User: The target is a DUF559 domain-containing protein from Oceanithermus: MPVPYRKDLVTLARKLRKNPTEPEKKLWFACLRRLKQLKGVKVYRQRPMLDYIVDFELRDAKIVVEIDGDSHYLEEASRTKDAQRDAALAEYGYKVVRFTNEQVMKEAEWVCEVIYRLITERLSV

The starting binder is a nanobody, numbered sequentially along its chain: QVQLQESGGGLVQAGGSLRLSCAASGRTSSIYAMGWFRQAPGKEREFVAAILLFIGVTKYVDSVKGRFTISRDNSKNTVYLEMNSLKPEDTAVYYCGAKVTASLLVDDDSYYDYWGQGTQVTVSS

The predicted pose of the binder on its target:
Amino acid sequence: MPVPYRKDLVTLARKLRKNPTEPEKKLWFACLRRLKQLKGVKVYRQRPMLDYIVDFELRDAKIVVEIDGDSHYLEEASRTKDAQRDAALAEYGYKVVRFTNEQVMKEAEWVCEVIYRLITERLSV
Amino acid sequence: QVQLQESGGGLVQAGGSLRLSCAASGRTSSIYAMGWFRQAPGKEREFVAAILLFIGVTKYVDSVKGRFTISRDNSKNTVYLEMNSLKPEDTAVYYCGAKVTASLLVDDDSYYDYWGQGTQVTVSS
């Protein structure tokens, strides 16, 4: 079943897709754009899912990748919203993985290794 | 609860090798990652290496890359730190930590929930 989404998010998603942050560009060009060729995994940027726009959806592996700003983990309201979002996506079989801007900008190889290993784990029988 | 026991420390000449072990017991299925930290006299405890148990991805502080290897044996609930080309500045008490929180933040001691008692590593010049 496709994941439903609010249709009014489409315009904002297009705007976000045209205006990526530096960490989003880094992660896209460092590893994500080649996943279709290397792993047969389609990657969608700034994808409406339920009431949210996710940074990256790895549809075939049912992985959502989020890049959170440096202050994200300092805010208790953000942790509660993350838990609600993760639970809603988990009902559709999706796993959410989160990286900080610093991890993406300074440790992109490690971030890519985590993502590639998660894909292998979720697509194996 | 999770209990951790380090072993394998000792005295070794510079250029030598040691292998540390950390055996986990208790509710080991709840562990997401295990890590090694070290504390030299008068200094704060610092990150050395970590491993994500479910996917085997590793992370190292730059000063030990190429010299230290973290590995796991899931059948024995044990992680290892293989230390080669040891230097006097590696002298410290080495601690094993375990985290049960499902996050990918592994390189600071505040992310870890359980700790061993530590094992002394002394590297003579």

Where do they meet?

Reply: The structures and binding effects here are all computed, not measured. The binder's CDR2 lies against a target helix bearing W110, V114, R117 and L118, while CDR3 reaches target F99, on a strand, and Y73. Each design is built from and compared with the best so far, the baseline.

User: In CDR3, T101 has no steady contact and L105 rests on target Y73. Are T101S and L105K tolerated without loss of affinity?

Reply: Yes, and predicted affinity even improves greatly, making this the baseline. S101 takes over target Y73, and K105 lies against target T100 and Q103. Binder A102 gains a backbone hydrogen bond with target R98, and CDR2 adds hydrophobic contacts, though binder L104 leaves target V114. Together, the mutations may settle CDR3 along the strand.

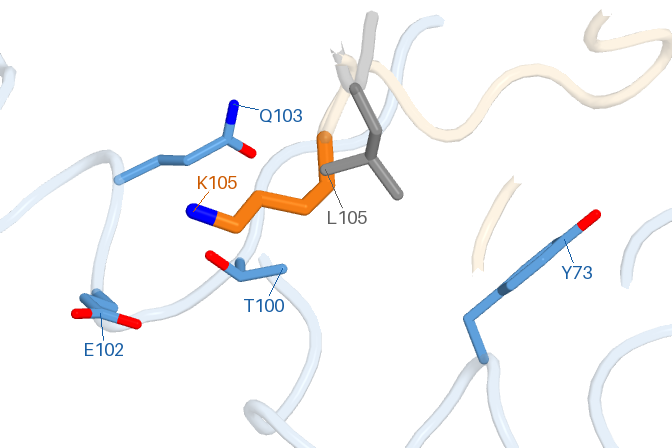
L105K, with the old side chain gray, the new one orange, and target Y73, T100, E102 and Q103 blue. Each close-up shows one of several predicted models, with close polar atoms joined by dashes; the text follows the consensus of the predictions, so the two can differ.

User: K59 in CDR2 forms a salt bridge with target E107, and both K59 and V106 in CDR3 touch target W110. What do K59M and V106Q do to binding?

Reply: They weaken predicted binding sharply, leaving no reliable placement. Losing the charge pair or putting a polar amide against the tryptophan could each be responsible.

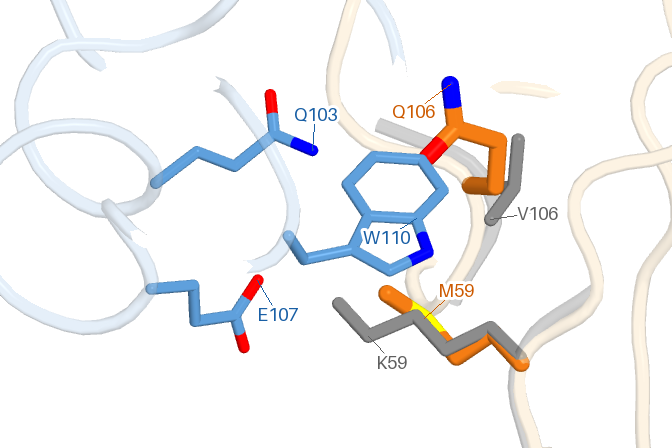
K59M and V106Q overlaid on the baseline pose, with target Q103, E107 and W110.

User: Binder A102 touches target V96 and pairs with the backbone of R98. Would you expect A102S to help engagement?

Reply: Yes, it is predicted to help, and it joins the baseline. Serine keeps the backbone pairing and adds hydrogen bonds to target D86 and R98. Its small hydroxyl apparently suits this polar spot.

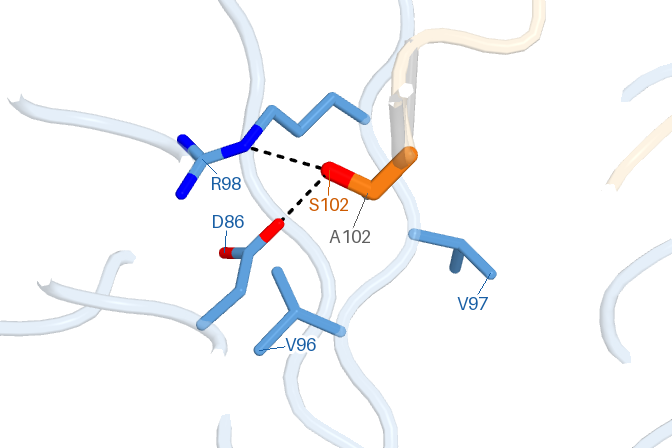
A102S with target D86, V96, V97 and R98.

User: Y32 in CDR1 touches target K95. Binder L104 lies on target V97 and F99, its backbone bonding to R98 and Q103. Do Y32N and L104P leave the target bound more firmly?

Reply: No, far less firmly in the prediction, with no dependable pose. Proline lacks a backbone amide hydrogen and may break the strand pairing, although Y32N could contribute.

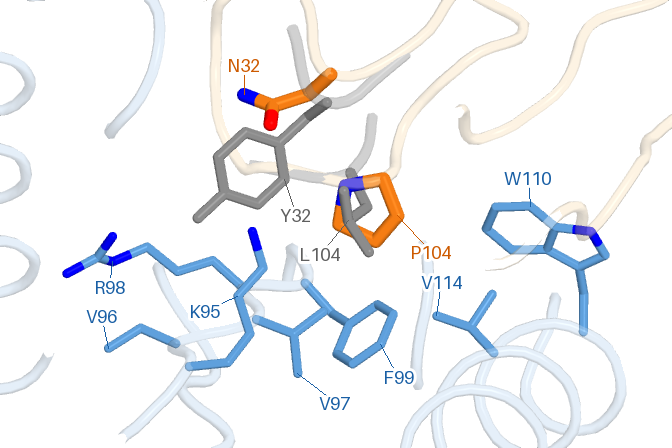
L104P and Y32N with target K95, V97, R98 and F99.

User: G56 in CDR2 only grazes target R117. Is binding preserved, improved or reduced following G56F?

Reply: Predicted binding is preserved, and the baseline keeps glycine. The F56 backbone hydrogen-bonds to target R117, while binder L52 loses target W110. The ring itself seems to add little.

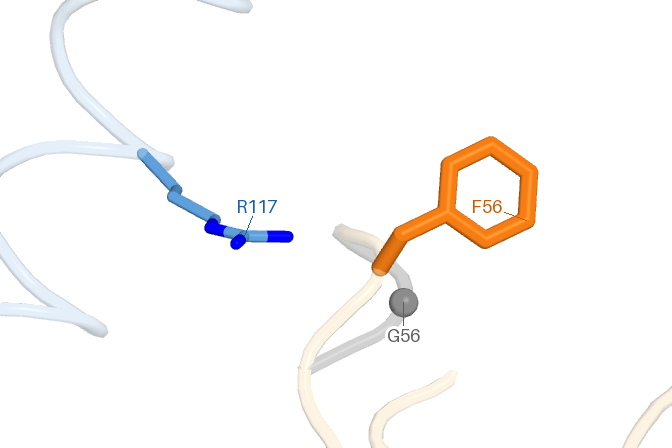
G56F beside target R117.

User: Binder S102 bonds to target D86 and R98, and S110 in CDR3 brushes target Y73. Are S102E and S110V tolerated without loss of affinity?

Reply: No, much predicted affinity is lost. Binder E102 trades those bonds for a salt bridge with target K95, and V110 has no steady partner. Binder L104 loses target V97 and its R98 pairing, and binder F54 loses target K95. Plausibly, the glutamate avoids acidic D86 and pulls the loop out of register, though this pair does not isolate it.

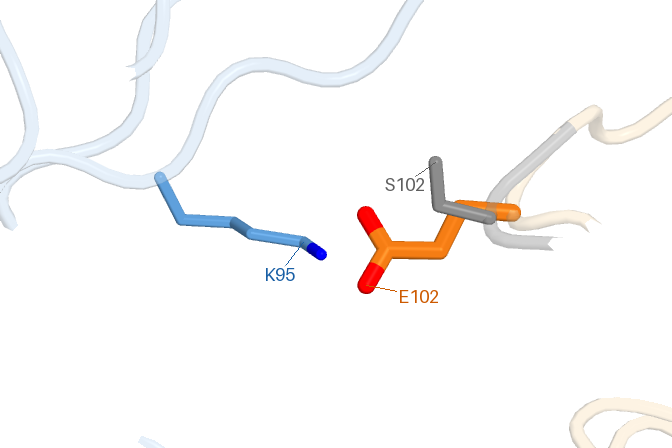
S102E near target K95, with the baseline overlaid on the variant's pose.

User: V57 in CDR2 contacts target W110, E113, V114 and R117. In CDR3, K105 meets target T100 and Q103, D108 has no steady partner, and S110 skims target Y73. What do V57I, K105N, D108F and S110Y do to binding?

Reply: They weaken it severely in the prediction, and no convincing pose emerges. Crowding against the helix is possible, but the individual effects cannot be separated.

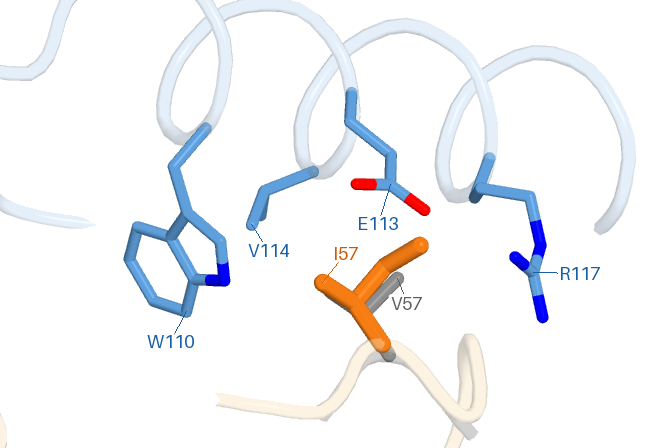
V57I overlaid on the baseline pose, with target W110, E113, V114 and R117.

User: Binder G56 just reaches target R117, and binder L104 rests on target V97 and F99. Would you expect G56L and L104I to help?

Reply: No, they are expected to hinder engagement greatly. I104 keeps leucine's contacts and adds target W110 and V114, and the L56 backbone bonds to R117. Meanwhile, binder L52 loses target W110 and binder V57 loses target E113. CDR2 may be nudged aside, but the contacts do not explain so large a drop.

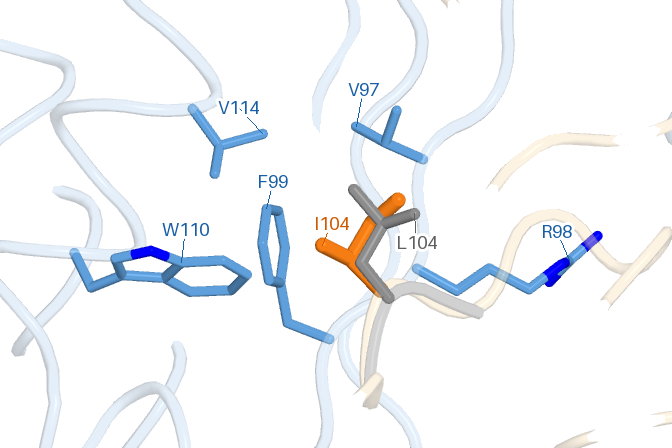
L104I with target V97, R98, F99, W110 and V114.

User: Binder V57 sits on the target helix and K105 on target T100 and Q103, while binder S103 and S110 lightly touch target R98 and Y73, respectively. Do V57D, S103P, K105F and S110E leave the target bound more firmly than the baseline does?

Reply: No, the modelled hold is much weaker, and the binder's placement is uncertain. Aspartate would put charge on a largely hydrophobic patch beside target E113, and proline might distort CDR3, but neither is tested alone.

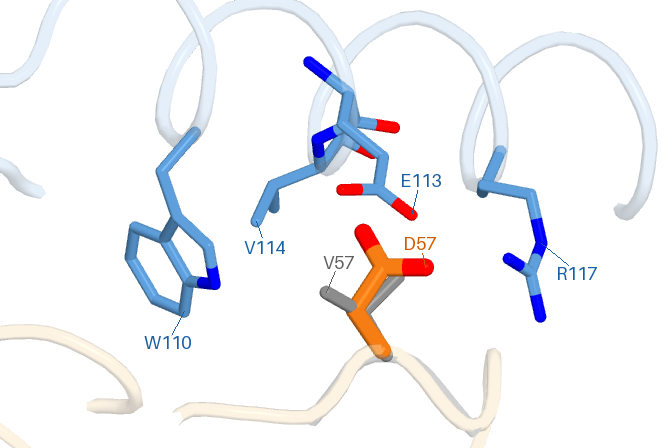
V57D overlaid on the baseline pose, with target W110, E113, V114 and R117.

User: In CDR2, L52 touches target W110 and V114; F54 meets target K95, V97 and L118; and I55 covers target V114, R117, L118 and E121. Binder D108 has no steady contact. Is binding preserved, improved or reduced following L52Y, F54L, I55F and D108P?

Reply: Predicted binding is greatly reduced, and the pose changes. Y52 moves to target E109, L54 to target C112 and Y116, and F55 to target R34, L35 and C112, while P108 grazes target E107. The original patch probably needs a matching shape as well as hydrophobicity, though the proline may also matter.

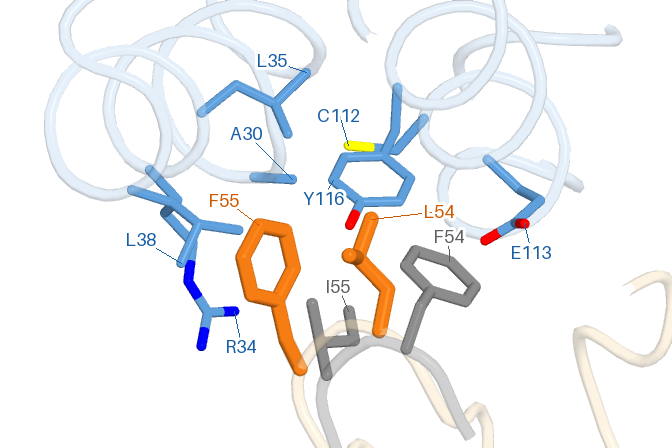
I55F and F54L with target R34, L35, C112 and Y116, the baseline overlaid on the variant's pose.

User: Binder G56 has only its glancing contact with target R117. Is G56A tolerated without loss of affinity?

Reply: Yes, predicted affinity is about unchanged, and the baseline stays. Alanine likewise only brushes R117, so its methyl seems to find nothing useful.

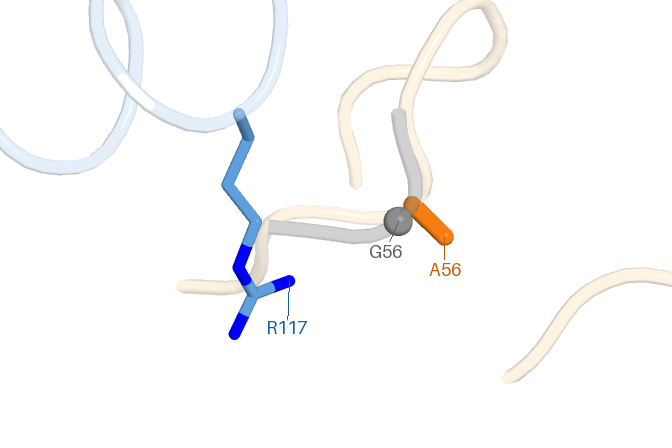
G56A beside target R117.

User: Binder S102 hydrogen-bonds to target D86 and R98. What does S102D do to binding?

Reply: It weakens predicted binding sharply. Like glutamate, aspartate gives up those bonds for a salt bridge with target K95. Again binder L104 loses its pairing with target R98, and binder F54 loses K95. This mutation stands alone, which supports the idea that negative charge near target D86 displaces the loop.

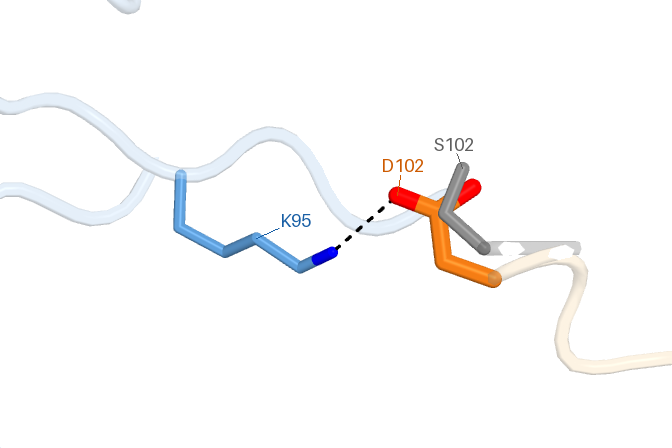
S102D near target K95, with the baseline overlaid on the variant's pose.

User: S103 in CDR3 scarcely contacts target R98. Would you expect S103V to help?

Reply: No, predicted engagement seems unaffected, and the baseline keeps serine. Valine rests against target Y73 and R98, but that extra contact appears to be worth little.

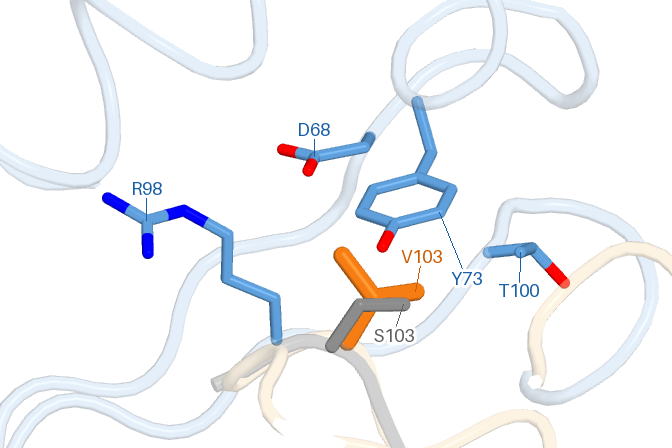
S103V with target D68, Y73, R98 and T100.

User: Binder L52 lies on target W110 and V114, and Y111 in CDR3 on target Y73. Binder G56 and S103 skim target R117 and R98, respectively. I'm curious whether L52R, G56E, S103T and Y111L leave the target bound more firmly.

Reply: No, far less firmly by prediction, with no trustworthy pose. Burying arginine against the hydrophobic helix face is a plausible cause, though the other mutations may share the blame.

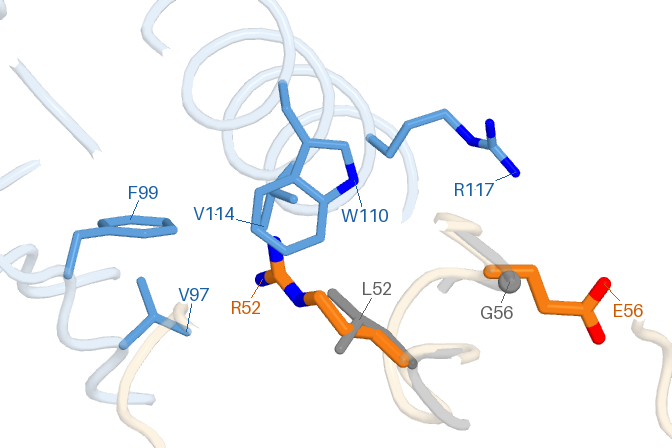
L52R and G56E overlaid on the baseline pose, with target V97, F99, W110, V114 and R117.

User: S29 in CDR1 and K99 in CDR3 have no steady target contact. Binder Y32 rests on target K95, and binder S110 brushes target Y73. Is binding preserved, improved or reduced following S29F, Y32Q, K99L and S110D?

Reply: Predicted binding is improved, and this becomes the baseline. Q32 hydrogen-bonds to target K95, D110 lies against target L74, and binder S102 gains target V96. Glutamine's amide may suit the lysine, but no single mutation can be credited. Binder F29 and L99 still lack steady contacts, so any effect of theirs is probably indirect.

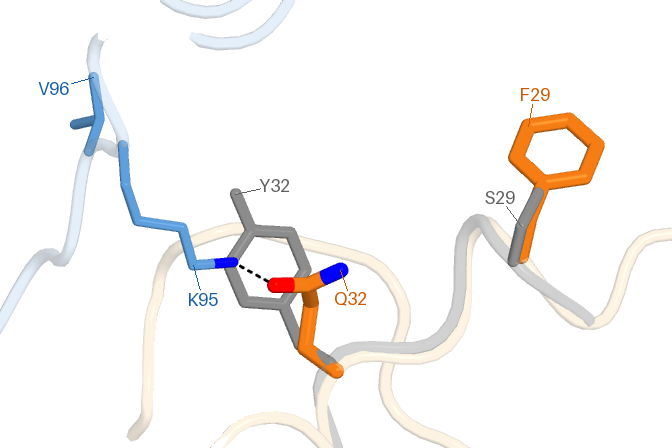
Y32Q and S29F with target K95 and V96.

User: Which design is best overall?

Reply: This last one, which carries S29F, Y32Q, K99L, T101S, A102S, L105K and S110D. It has a confidently modelled interface and is predicted to bind far better than the start. Its sequence is: QVQLQESGGGLVQAGGSLRLSCAASGRTFSIQAMGWFRQAPGKEREFVAAILLFIGVTKYVDSVKGRFTISRDNSKNTVYLEMNSLKPEDTAVYYCGALVSSSLKVDDDDYYDYWGQGTQVTVSS

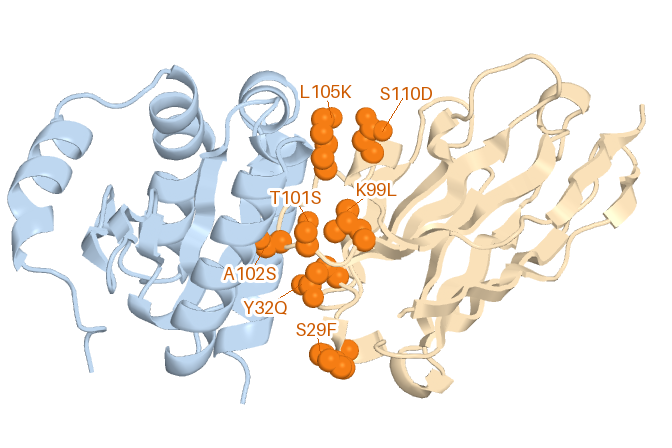
The final complex, with the target pale blue, the binder pale orange, and side chains that differ from the start as orange spheres.

User: What does this target want from a binder?

Reply: The predictions favor well-fitted hydrophobic side chains on the target helix around W110, V114 and L118, supplied by binder L52, F54, I55, V57 and V106, with binder K59 pairing with target E107. They also favor CDR3 running along the target strand, with the backbones of binder positions 102 and 104 bonded to target R98. There, the small, neutral S102 reaches target D86, L104 covers target V97 and F99, and K105 ends up in a salt bridge with target E102. Polar Q32 and D110 accompany the gain at the binder's rim.

The predictions argue most clearly against an acidic residue at binder position 102. Designs with CDR3 prolines, or with charged or reshaped residues in the hydrophobic cluster, also fare badly, although those mutations always come in groups. Binder positions 56 and 103 accept some substitutions without benefit, so preserving the helix fit and strand pairing appears to matter more than adding contacts.